User: What chemical problem does this site on the bacterial Mut7-C RNAse domain-containing protein pose for an 84-residue minibinder?

Target sequence: MSKTHSGPPMSFLCDQNLGRLARWLRMMGFDAEYMRAWSEEKIAAARAAGRILLTRRRDFAMKEGSIVLESDFLKDQLRYLDKRLNLKENLRPYSRCIVCNVSLKYVKAQDVKNLVPEYVSATRETFARCPKCSRIYWKGTHTNRANETMRSLFSVRVNV

Starting binder: MSEKFRKIFREIRREMRRVLEEIRRNGFSADEILRMMDEAQKKLEKILRKYEKTFSPEELEEFLDAYDDFYDEFWEELLNADDD

In silico complex, binder last:
Amino acid sequence: MSKTHSGPPMSFLCDQNLGRLARWLRMMGFDAEYMRAWSEEKIAAARAAGRILLTRRRDFAMKEGSIVLESDFLKDQLRYLDKRLNLKENLRPYSRCIVCNVSLKYVKAQDVKNLVPEYVSATRETFARCPKCSRIYWKGTHTNRANETMRSLFSVRVNV
Amino acid sequence: MSEKFRKIFREIRREMRRVLEEIRRNGFSADEILRMMDEAQKKLEKILRKYEKTFSPEELEEFLDAYDDFYDEFWEELLNADDD
Repeated sequence: MSKTHSGPPMSFLCDQNLGRLARWLRMMGFDAEYMRAWSEEKIAAARAAGRILLTRRRDFAMKEGSIVLESDFLKDQLRYLDKRLNLKENLRPYSRCIVCNVSLKYVKAQDVKNLVPEYVSATRETFARCPKCSRIYWKGTHTNRANETMRSLFSVRVNV
Repeated sequence: MSEKFRKIFREIRREMRRVLEEIRRNGFSADEILRMMDEAQKKLEKILRKYEKTFSPEELEEFLDAYDDFYDEFWEELLNADDD
């Protein structure tokens, strides 16, 4: 993560059936909640929190704080959001847990010494841990294929 | 490479490939893929812990390269999985 970002990331509430989009937005460093079932209560809470509702429901086209996604294809959805919100200039790749939607904590090998095999802690340089689910990542376990997709989508350099 | 390493490595690579092919064929949900990732990770880490004092640095690096790539493939399947 070579860019300096001082504020909270952009934040979203993803409608039901947009779970794949939510996971990719999290991979890109955006705070993306997923609503498994349509809930007016969750939408109201998200708007109060400043989250942008992402939905496929066209009747939300004129609703403030909502973006309607017309395409079913992930790449089209992400390109549209980039056009609207300038995602590519705000990427924080690998900064969030794609499962838990919380910020990852980047840690030293000493901090994971007893949590991973000894050879891993002795030979790998960069570790991240999710504070909610405790999953530990190191370079190579999740970055190669996702980097290729982001490069393809945004024609930008993605190195982590 | 030792005969012991080659035998263990071949068995693990076959298992890894079988699991990934099953995921791709059956379209499991994100939650199901995550559970399968966790089970596979525990198994592979157990093997690495068992042999990390026995295998050479070259053998351990080859094992970890395969482990990292396999986990990267699981992660890609999770990212692209259907919703729960």

Expert: The site mixes arginines, exposed backbone and hydrophobic patches, so a binder must cover nonpolar surface while giving polar groups partners. This one approaches mainly with its second and third helices. All structures and outcomes here are computed predictions, not laboratory measurements.

User: What consequence does the binder mutation Asn80Val have for binding?

Expert: Predicted binding becomes weaker. Asn80, in helix 3, hydrogen-bonds to the target's Arg20 and Trp24. Valine's side chain cannot, and only grazes the target's Arg20 and Arg23, which probably explains the decline. Other polar links along the helix also disappear.

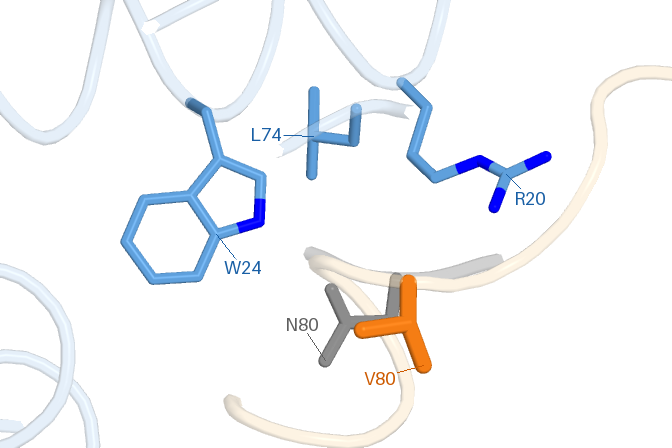
Asn80Val near target Arg20, Trp24 and Leu74, with the old side chain gray, the new one orange and target residues blue. In every panel, a dashed line is a polar contact in that particular model; the discussion ignores those that don't recur across predictions.

User: Does Leu60Met impair binding?

Expert: No, predicted binding is left intact. Both hydrophobic side chains rest against the target's Tyr119 from helix 3, although binder Asp69 loses its salt bridge to target Arg145. The starting design remains the parent, our best so far.

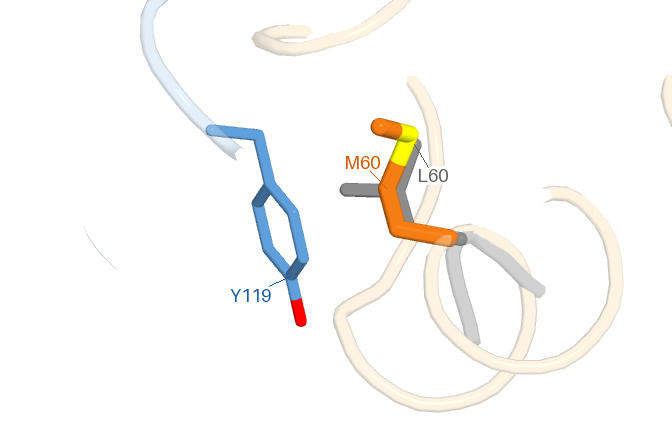
Leu60Met beside target Tyr119.

User: Is Ala30Phe/Tyr71Ala predicted to improve on the parent?

Expert: Yes, it is an improvement, and becomes the new parent. In helix 2, Ala30 hardly reaches the target's Arg23, whereas phenylalanine lies against both Arg23 and Val99. In helix 3, alanine keeps tyrosine's contact with target Thr141. The added ring plausibly fills spare space, but neither mutation is tested alone, so neither can claim the credit.

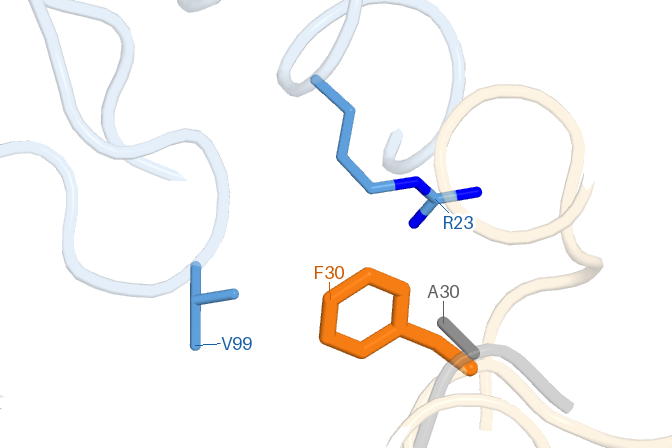
Ala30Phe with target Arg23 and Val99.

User: Estimate whether Glu52Arg/Ala81Ile improves, impairs or maintains binding.

Expert: It likely impairs binding severely, and the pair is dropped. In the parent, Glu52 in helix 2 hydrogen-bonds to the backbone of target Glu118 and Tyr119, while Ala81, in the loop after helix 3, bonds through its backbone to target Arg23. The variant has no reliably predicted placement, so its contacts cannot show which mutation is responsible.

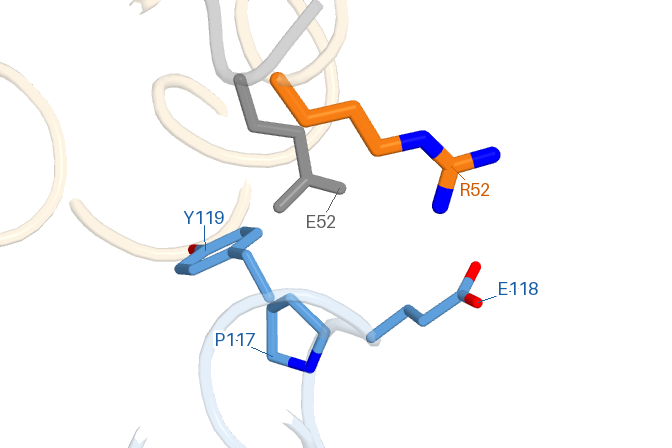
Glu52Arg near target Pro117, Glu118 and Tyr119.

User: Consider Lys53Met. Does it raise, lower or preserve binding?

Expert: It preserves predicted binding, and the parent stays. Lys53 in helix 2 forms a salt bridge with target Glu118, while methionine finds no lasting partner. That charge pair appears dispensable.

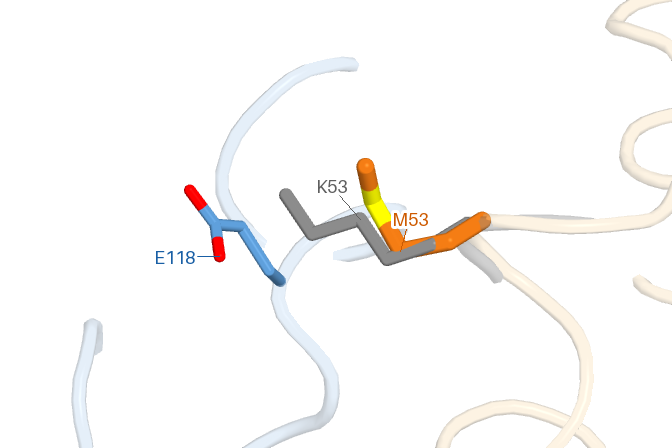
Lys53Met near target Glu118.

User: Does Asp68Glu leave the target bound more firmly?

Expert: Yes, more firmly in the prediction, so this becomes the parent. Both acids, in helix 3, form a salt bridge with target Arg124 and a hydrogen bond with Trp138. Glutamate also packs against that tryptophan, and binder Asp65 gains a salt bridge to Arg124. The extra methylene seems to improve the fit while preserving the charge.

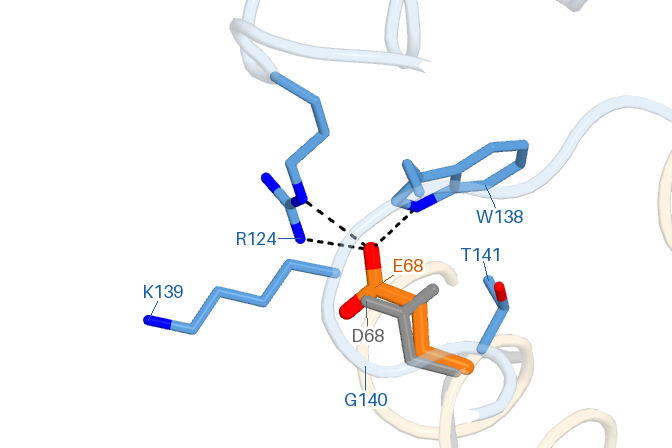
Asp68Glu among target Arg124, Trp138, Lys139, Gly140 and Thr141.

User: What does Glu45Phe/Lys50Arg do to binding?

Expert: Predicted binding is essentially unchanged, so neither is kept. In helix 2, Phe45 extends glutamate's contact with target Pro117 to Val116 and Trp138, while neither residue at position 50 engages the target steadily. Binder Glu61 stops packing against target Tyr119. The broader hydrophobic contact brings no net gain in this pair.

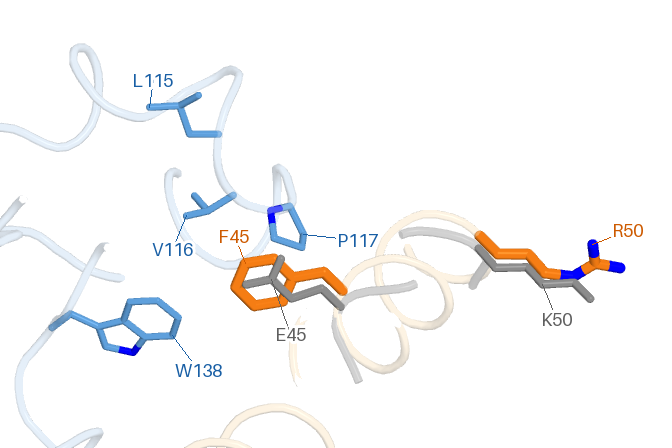
Glu45Phe/Lys50Arg with target Leu115, Val116, Pro117 and Trp138.

User: Does Glu76Phe impair binding?

Expert: Yes, predicted binding is impaired. Glu76 in helix 3 lies against target Arg145 and pairs with its charge. Phenylalanine touches the target's Trp24, Arg145 and Ala146 but gives up the salt bridge. Either the lost charge or the added bulk could be the cost.

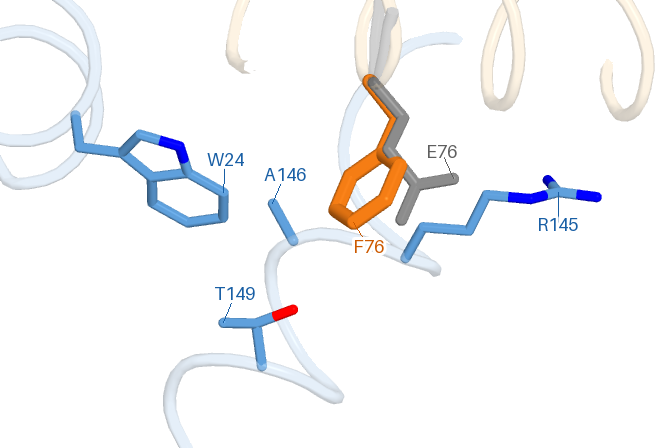
Glu76Phe near target Trp24, Arg145, Ala146 and Thr149.

User: Is Asp72Gly/Glu76Phe predicted to improve on the parent?

Expert: No, it is roughly equal, and the parent stands. Asp72 in helix 3 hydrogen-bonds to the target backbone at Thr141, Thr143, Asn144 and Arg145, and forms a salt bridge with that arginine. Glycine retains only a backbone bond to Thr143, while Phe76 packs as in the previous round. Glycine thus appears to offset the phenylalanine's penalty, perhaps by letting the helix settle differently, though the lost contacts do not explain it.

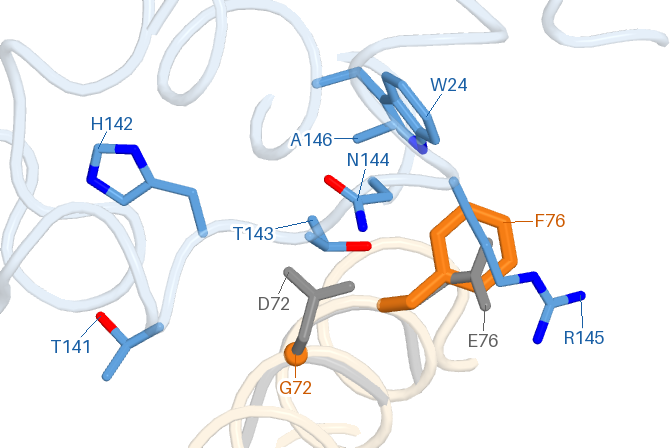
Asp72Gly/Glu76Phe with target Trp24 and the stretch from Thr141 to Ala146.

User: Would you expect Trp75Thr to improve, impair or maintain binding?

Expert: It likely maintains binding, and is not adopted. From helix 3, Trp75 covers the target's Ile98, Val99, Arg135, Tyr137 and His142. Threonine keeps only the His142 contact but adds a hydrogen bond to the backbone of target Thr141, which may compensate for the lost packing.

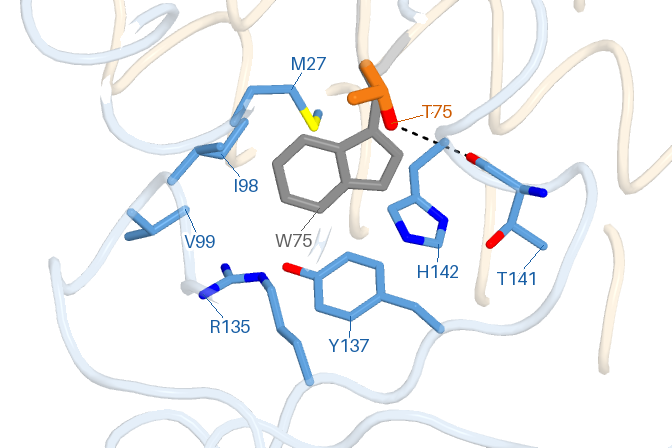
Trp75Thr amid target Met27, Ile98, Val99, Arg135, Tyr137, Thr141 and His142.

User: Consider Tyr67Phe/Trp75Arg. Does it raise, lower or preserve binding?

Expert: It lowers predicted binding. In helix 3, Phe67 only brushes target Trp138, where tyrosine packed, and Arg75 makes glancing contact with the target's Met27, Ile98 and Tyr137. A positive charge may suit this largely hydrophobic patch poorly, and arginine lacks threonine's hydrogen bond. Still, either mutation could be responsible.

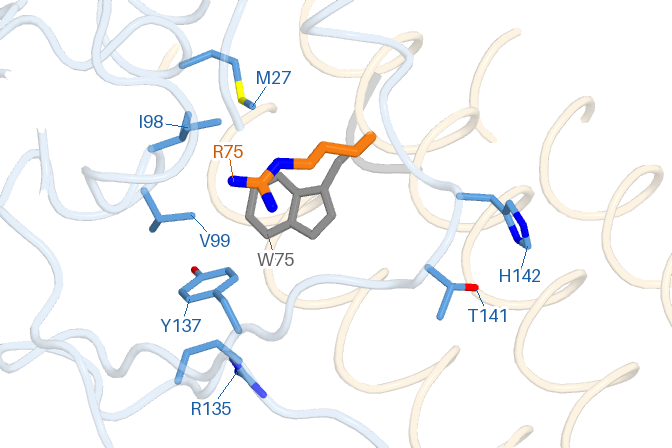
Trp75Arg amid target Met27, Ile98, Val99, Arg135, Tyr137, Thr141 and His142.

User: Does Ala81Gly leave the target bound more firmly?

Expert: No, far less firmly in the prediction. The loop's backbone hydrogen bond to target Arg23 disappears, the binder shifts, and distant contacts with the target's Tyr119, Arg135 and Trp138 are lost. Glycine has the same backbone groups, so alanine may matter by restraining the loop's shape.

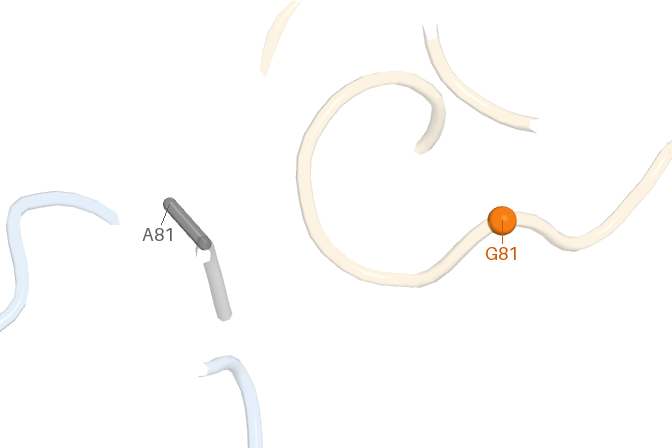
Ala81Gly, with the old binder laid onto the new pose.

User: What consequence does Glu45Leu have?

Expert: Essentially none for predicted binding, so the parent stays. Leucine meets target Pro117 as glutamate does, and binder Arg49 gains a hydrogen bond to the backbone of target Leu115. This helix 2 position seems to accept charged and hydrophobic side chains alike.

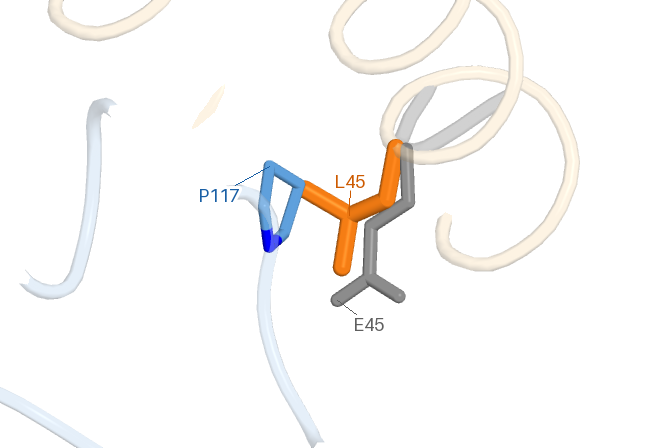
Glu45Leu beside target Pro117.

User: Does Glu76Gln impair binding?

Expert: No, predicted binding holds level, and the parent is retained. Glutamine still lies against target Arg145, without the salt bridge. The charge therefore looks optional, suggesting that phenylalanine's penalty on its own comes from its bulk or lack of polarity.

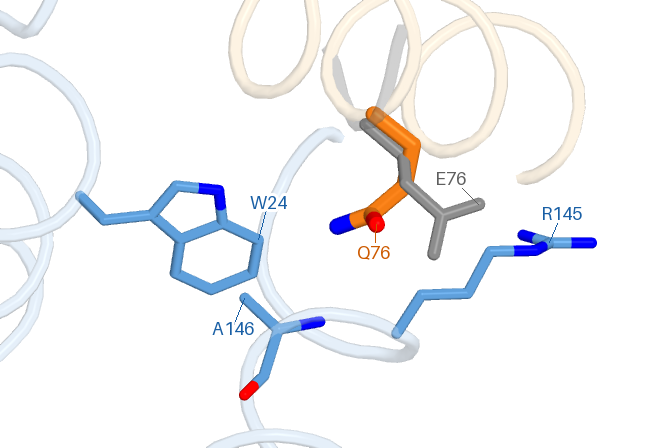
Glu76Gln near target Trp24, Arg145 and Ala146.

User: Is Glu52Gln/Asn80Phe predicted to improve on the parent?

Expert: No, it is a step backward. Gln52 keeps the hydrogen bonds to the backbone of target Glu118 and Tyr119 and removes a clash of like charges with Glu118. Phe80 packs against the target's Trp24 and Leu74 and bonds through its backbone to Arg20, but loses asparagine's hydrogen bond to Trp24. As with valine, binder Leu79 loses its bond to target Arg23. That parallel points to position 80, without isolating it.

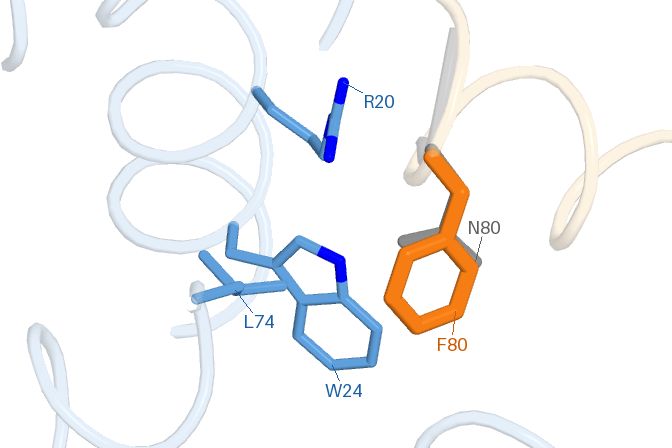
Asn80Phe near target Arg20, Trp24 and Leu74.

User: Which design is best overall?

Expert: The one carrying Ala30Phe/Asp68Glu/Tyr71Ala. It is predicted to bind better than the start, with a confidently modelled interface.

Final binder: MSEKFRKIFREIRREMRRVLEEIRRNGFSFDEILRMMDEAQKKLEKILRKYEKTFSPEELEEFLDAYEDFADEFWEELLNADDD

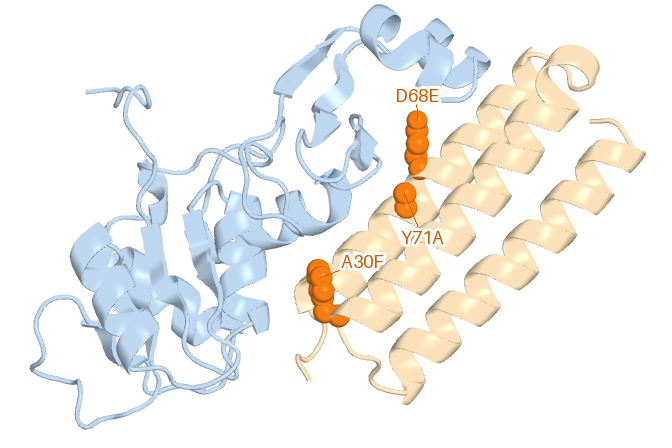
The final complex, with the target pale blue, the binder pale orange and side chains that differ from the start as orange spheres.

User: What does this target want from a binder?

Expert: The predictions favor glutamate at binder position 68, reaching target Arg124 and Trp138, and phenylalanine at 30, against target Arg23 and Val99, together with alanine at 71. Near the target's Arg20, Arg23 and Trp24, they favor a hydrogen-bonding asparagine at 80 and alanine at 81. Binder Leu34, Leu64 and Leu79 supply hydrophobic packing in the model, though their importance is untested.

Position 76 suits glutamate or glutamine, and 75 takes tryptophan or threonine. Positions 45, 53 and 60 tolerate the substitutions tried. The predictions argue against glycine at 81, hydrophobic replacements at 80, and phenylalanine at 76 while Asp72 remains. Arginine at 52 or 75, isoleucine at 81 and phenylalanine at 67 are suspect, but appear only in pairs.